The binder, a nanobody, covers a mostly helical surface of acyl carrier protein phosphodiesterase from Roseimaritima multifibrata, where nonpolar side chains lie among polar and charged ones. All structures and binding outcomes here are computed, not measured.

Target: MVERLNYLSHAYLYLDHPYFVAGLAIPDWLSMADRKVRVRSQAAEPWLASEDPRIRQIACGIMRHHEDDRWFHQSRLFVELNLQFALQLRTELPGDDGFRPSFLGHILIELLLDAELIHEDPARVDQYYNCLGHLSPEFVEKTVNAMVPRQTDRLQPLLPRFIAERFLPDYLDNERLWFRLNQIMNRVGLPRLPESLVPWLGEARRSVASARSSLLSSGLPQSKFNP

Starting binder: QVQLQESGGGLVQAGGSLRLSCAASGRTSSIYVMGWFRQAPGKEREFVATVPWSVGGTVYADFVKGRFTLSRDNAKNMVYLQMNSLKPEDTAVYYCGALVLLDRDDIGNFRIYWGQGTQVTVSS

Folding the sequences together gives this model.
Amino acid sequence: MVERLNYLSHAYLYLDHPYFVAGLAIPDWLSMADRKVRVRSQAAEPWLASEDPRIRQIACGIMRHHEDDRWFHQSRLFVELNLQFALQLRTELPGDDGFRPSFLGHILIELLLDAELIHEDPARVDQYYNCLGHLSPEFVEKTVNAMVPRQTDRLQPLLPRFIAERFLPDYLDNERLWFRLNQIMNRVGLPRLPESLVPWLGEARRSVASARSSLLSSGLPQSKFNP
Amino acid sequence: QVQLQESGGGLVQAGGSLRLSCAASGRTSSIYVMGWFRQAPGKEREFVATVPWSVGGTVYADFVKGRFTLSRDNAKNMVYLQMNSLKPEDTAVYYCGALVLLDRDDIGNFRIYWGQGTQVTVSS
């Protein structure tokens, strides 16, 4: 099961550090670009000592990504909200199909956290994509390939497409969120979500919004992995 | 084991109000979500309102339309459902439910404990 805090939730406090932000995103970028390649903390850790500050920042961001995900998903508040959404999705979705309500609830919390961060300050999403625009996609791929035993040539072409597709703002609108959720469902081989779910996405959005501060701050430990 | 005890049901005229209570006992530290569900004759049990145990963010079924309010008292392990502007279609057995997780690393393997139910009948 893919575990992740979403892109903006990892990065929004650090948008003036492009290579750190890249490190925060790389594990998720790889899951989209090349599932045979993964960069775990153990692979990135030796590179914290690199003489190249860009490599140090990428390594630090990768370490922080995994720390954030571990800590966030272990929090009682995340588990409570995930279970609440899983229960509600069982009642909102038709039949007894394999919609995997716990998985969908997990994804929805993460997407709606990014949506709430954009709603609070719309400049965040522009800053995020502008920050990524400072990256050298070739350098990012080369750096990742130095950390892992299996090489990838799919990360470099992903970065411009990720920036160009600019899907994070779509999470602010329930119809567009439903569309993006269905892209995820299709990618993982799960049934298409019915349009009748759209009103409930509004309820889920309000729940995440009310829990936003607790989910992102009260459960977050003091990290040693900073830019 | 979690035990749930509902109270507060009864017969009320349309437009009236009732307040349901649910007391949780036993291993209450394993409760992550609590709430109310209902089952009308010949229908499946449906969600009414739920709340995460530690954080706010109560969620209501669409048919509630602001008529019901769920509240909780964590110190007493209680949840309440204030039901106002009751309609005949609200007639059902109302169940308190508690979502329990035994292993935090296996969120998909949760269990639901139910109370015995309390009858709510709304007459015209």

Numbering is sequential along each chain, with no antibody scheme. Mutations are always in the binder, each step starting from the best so far, the working design.

## Step 1

Q: Y32 (CDR1) touches target R76, V79, E80 and L83; V55 (CDR2), target L77, E80 and A211; F110 (CDR3), target L83, A86 and R90. Is Y32L+V55I+F110L predicted to bind more tightly than the working design?

A: No, less tightly. No reliable pose emerges; losing aromatic surface may contribute.

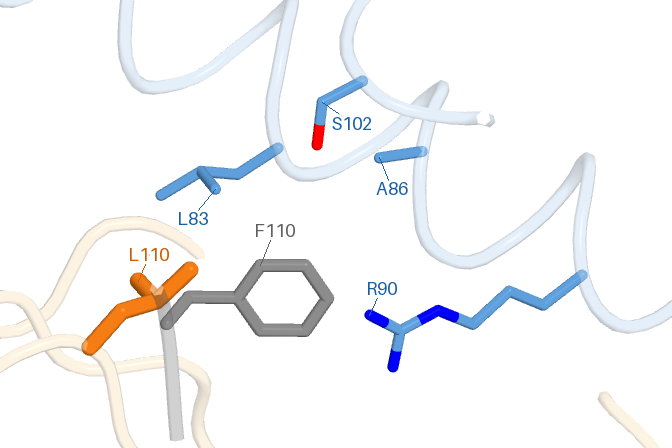
F110L (old side chain gray, new orange) beside target L83, A86 and R90 (blue). Throughout, dashed lines are the polar contacts of just the one model drawn; the discussion ignores those that don't recur across predictions.

## Step 2

Q: V33 (CDR1) touches target E80, L83 and Q84. In CDR2, G57's backbone hydrogen-bonds to target Q84 and S207, while T58 lacks steady contact. Verdict on V33I+G57P+T58V?

A: Predicted detrimental. The pose is uncertain, but proline may distort CDR2.

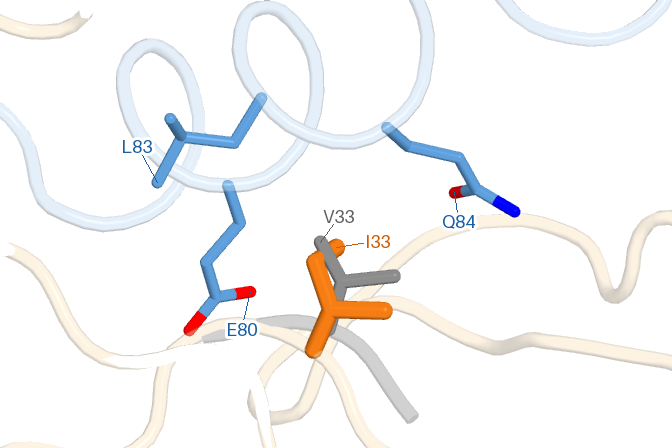
V33I beside target E80, L83 and Q84.

## Step 3

Q: Y32 and F110 both meet target L83, and V51's backbone (CDR2) bonds to target Q84. Does Y32D+V51L+F110W leave predicted binding increased, decreased or unchanged?

A: Decreased, without a dependable pose. Aspartate might repel target E80.

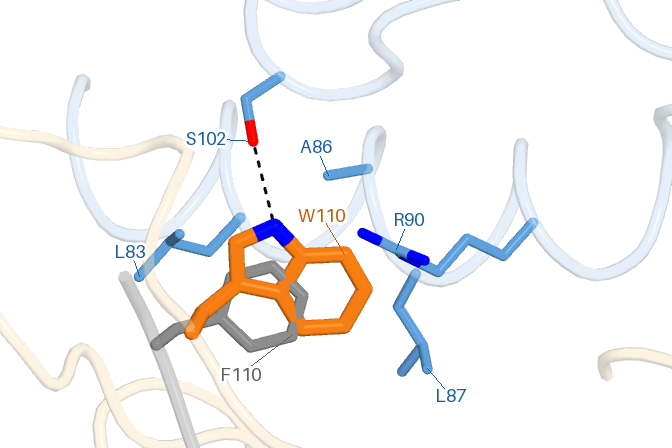
F110W beside target L83, L87 and R90.

## Step 4

Q: V51 bonds to target Q84. In CDR3, R104 bonds to target Q74's backbone and I107 touches target N82 and L83. Is predicted binding preserved in V51H+R104S+I107V?

A: No, it's reduced. With the pose unresolved, the cause is unclear.

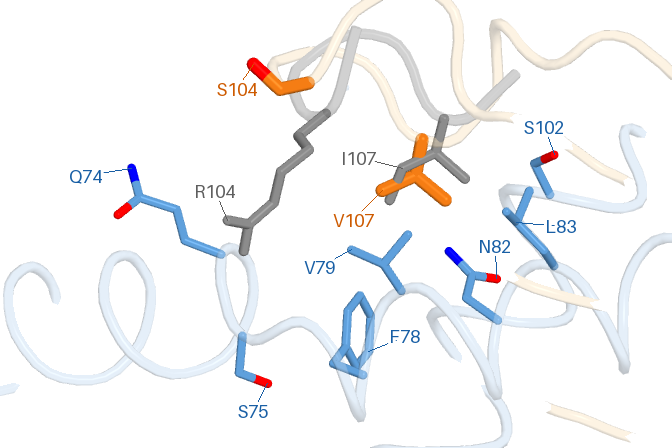
I107V and R104S beside target Q74, N82 and L83.

## Step 5

Q: S54 (CDR2) hydrogen-bonds to target R76 and E80, L99 (CDR3) touches target L83 and L87, and F110 also meets L83. Does S54A+L99R+F110Y enhance predicted binding?

A: No, it reduces it. No pose is trustworthy, though removing serine's hydroxyl or putting charge against leucines could be costly.

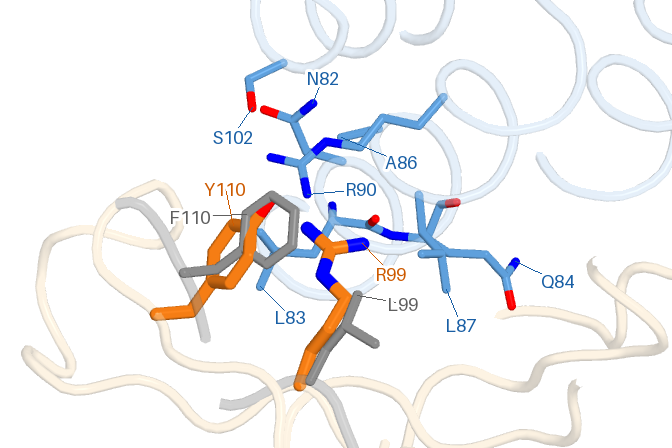
F110Y and L99R beside target L83, L87 and R90.

## Step 6

Q: I31's backbone (CDR1) bonds to target R76, while Y32 and L99 share target L83. Is I31T+Y32R+L99I likely to hurt the interaction?

A: Yes, it is predicted to. Placement is uncertain; arginine may sit poorly beside target R76. The starting binder remains the working design.

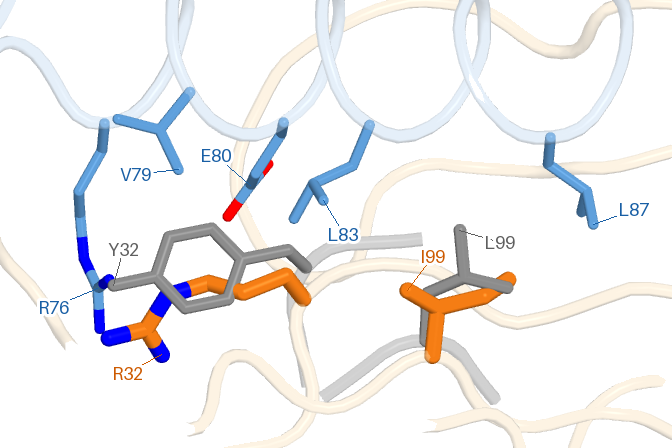
Y32R and L99I beside target R76, E80 and L87.

## Step 7

Q: G57 bonds to target Q84 and S207, L99 touches target L83 and L87, and G108 (CDR3) grazes target S102. Is G57I+L99F+G108D predicted to bind more tightly?

A: Yes, far more tightly, and it becomes the working design. I57 keeps the Q84 bond and rests against target S207, S210 and A211. F99 covers target L87, while D108 forms a salt bridge with target R90 and a hydrogen bond to S102. Side chains replacing glycines plausibly outweigh contacts lost by binder Y32, F37 and F47, though no mutation is tested alone.

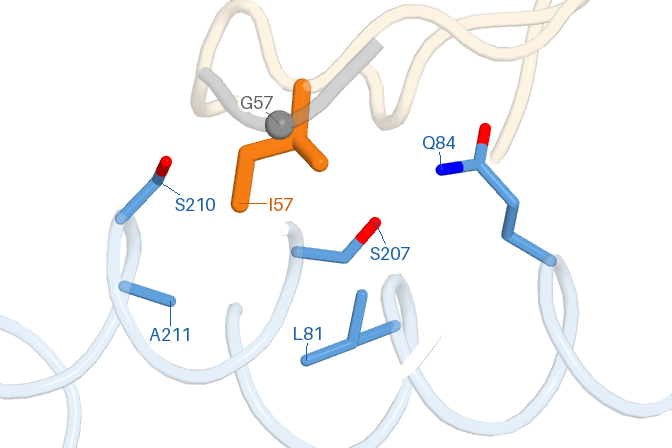
G57I beside target Q84, S207, S210 and A211.

## Step 8

Q: S29's backbone (CDR1) bonds to target R76, R104 bonds to target Q74, and I107 touches target N82, L83 and S102. Verdict on S29A+R104H+I107L?

A: Predicted strongly detrimental. A29 keeps its bond, but H104 touches Q74 without one. L107 shifts toward target F78 and V79, and both it and binder L101 leave L83, suggesting that CDR3 seats less well.

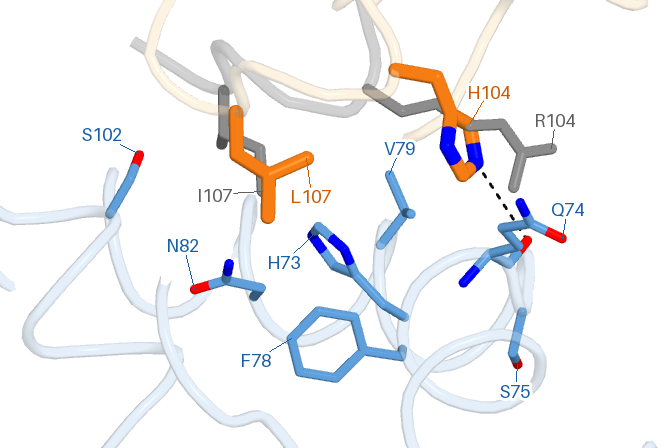
I107L and R104H beside target Q74, F78, V79 and N82.

## Step 9

Q: Y32 touches target R76, V79 and E80; V33, target L83 and Q84; P52 (CDR2), target E80 and Q84. Does Y32D+V33T+P52K leave predicted binding increased, decreased or unchanged?

A: Greatly decreased. No convincing pose forms; these polar replacements may undo close packing.

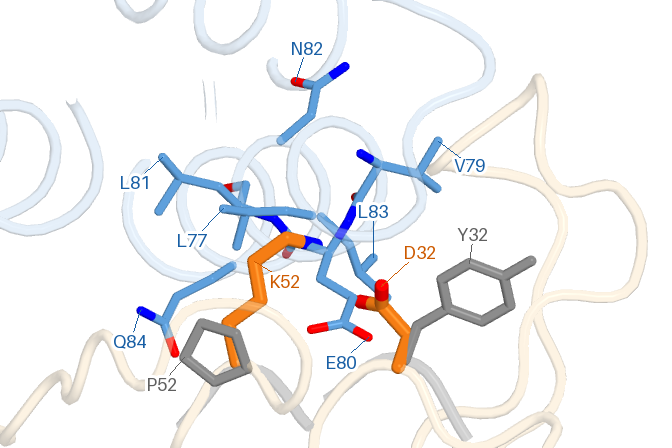
Y32D and P52K beside target V79, E80 and Q84.

## Step 10

Q: S30 (CDR1) lacks steady contact, F99 touches target L87, and F110 spans target L83, L87 and R90. Is predicted binding preserved in S30N+F99L+F110M?

A: No, it's reduced. L99 still reaches L87, but M110 keeps only L83, and binder D108 loses its salt bridge. The rings may help support that neighboring interaction.

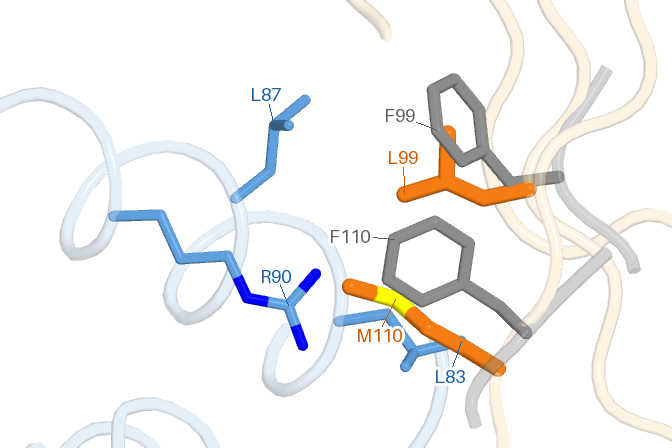
F110M and F99L beside target L83, L87 and R90.

## Step 11

Q: T28 (CDR1) grazes target R76, D105 (CDR3) lacks steady contact, and I107 touches target N82, L83 and S102. Does T28D+D105M+I107T enhance predicted binding?

A: No, it is essentially unaltered, so the working design stays. T107 hydrogen-bonds to N82 and S102, M105 brushes target H73, and binder K65 pairs with target E203. The new polar bonds may only repay the cost of shedding water.

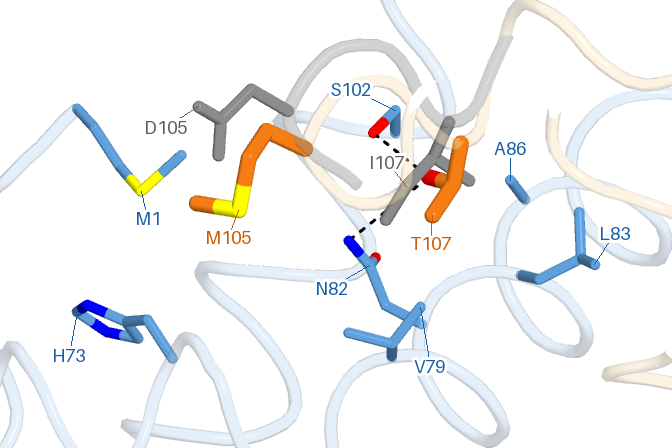
I107T and D105M beside target H73, N82 and S102.

## Step 12

Q: T28 only skims target R76. Is T28N likely to hurt the interaction?

A: No, it is predicted to help, and is carried forward. N28 has no steady target partner, so contacts don't explain the gain.

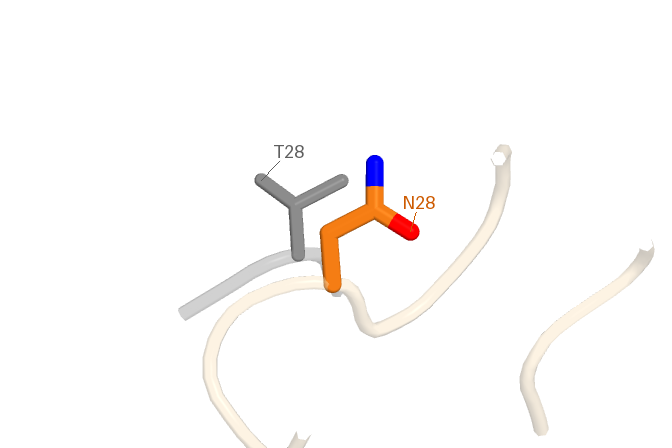
T28N, with no target residue near enough to draw.

## Step 13

Q: Y32 touches target R76, V79 and E80; L101 (CDR3), target L83; I107, target V79, N82, L83 and S102. Is Y32F+L101P+I107V predicted to bind more tightly?

A: Yes, more tightly, and all three are kept. F32 retains its partners, suggesting the hydroxyl is dispensable. P101 moves onto V79, and V107 gains a backbone bond to S102. Binder D108 loses a bond to S102 but meets target P101. Proline may steady CDR3. I107V also appears in step 4's loss, so its own contribution is unclear.

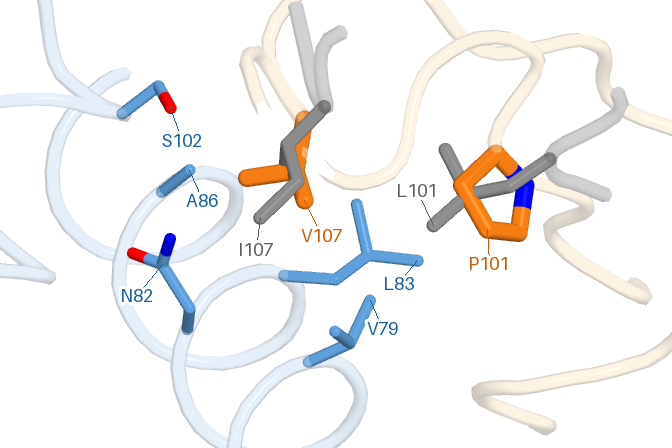
I107V and L101P beside target V79, L83 and S102.

## Step 14

Q: R104 contacts target Q74 and V79; V107, target N82, L83 and S102; D108, target R90, P101 and S102. Verdict on R104P+V107I+D108G?

A: Predicted strongly detrimental. P104 and G108 lack steady contacts, I107 touches only V79, and binder F110 leaves target L87 and R90. Losing polar anchors probably loosens CDR3.

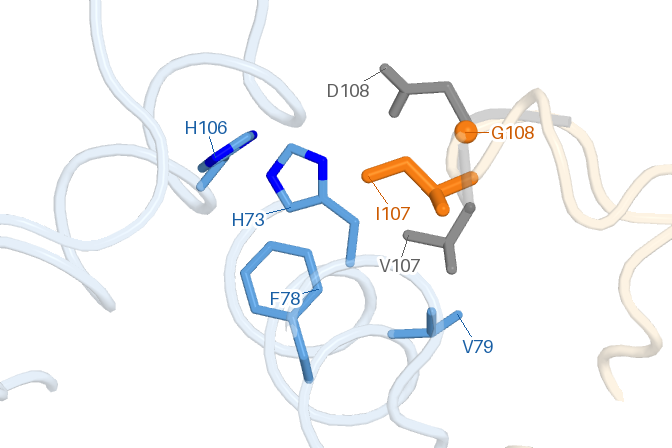
V107I and D108G beside target H73, F78, V79 and H106.

## Step 15

Q: I57 contacts target Q84 and S207; F99, target L87; R104, target Q74 and V79. Does I57F+F99L+R104S leave predicted binding increased, decreased or unchanged?

A: Greatly decreased. F57 touches target S207 and A211, L99 target L83 and L87, and S104 target V79. The hydrogen bonds from these positions to Q84 and Q74 disappear, which may outweigh the added packing.

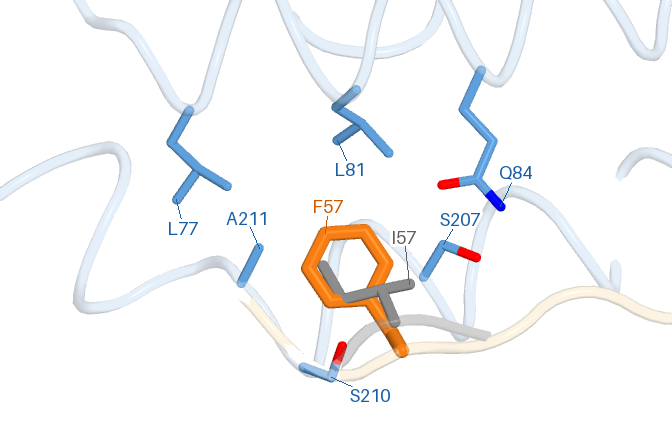
I57F beside target Q84, S207 and A211.

## What the target wants

The best design comes from step 13. It carries T28N+Y32F+G57I+L99F+L101P+I107V+G108D and is predicted to bind far better than the start.

Final binder: QVQLQESGGGLVQAGGSLRLSCAASGRNSSIFVMGWFRQAPGKEREFVATVPWSVGITVYADFVKGRFTLSRDNAKNMVYLQMNSLKPEDTAVYYCGAFVPLDRDDVDNFRIYWGQGTQVTVSS

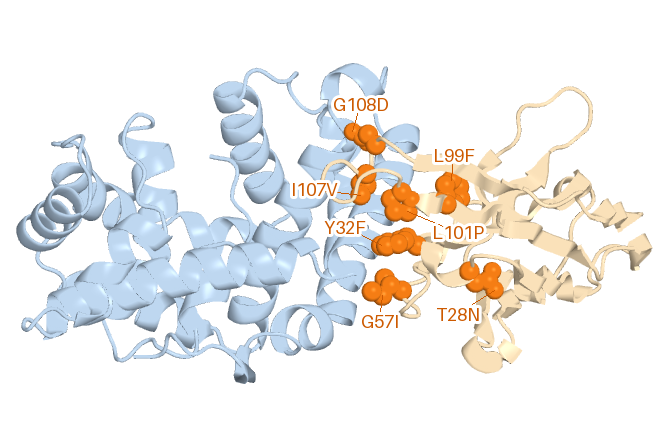
The final complex, with target pale blue, binder pale orange and changed side chains as orange spheres.

The predictions favor nonpolar cover for target V79, L83 and L87: phenylalanines at binder 32, 99 and 110, proline at 101, and a compact branched residue at 107. Isoleucine at 57 extends the interface over target S207.

They also favor polar anchors around that patch: binder S54 to target R76 and E80, R104 to target Q74's backbone, and D108 to target R90. Asparagine at binder 28 helps for unexplained reasons.

Variants with charge at binder 32, 52 or 99, or with F110 or R104 replaced, all fare worse in prediction. Those changes look best avoided, although each comes bundled with other mutations.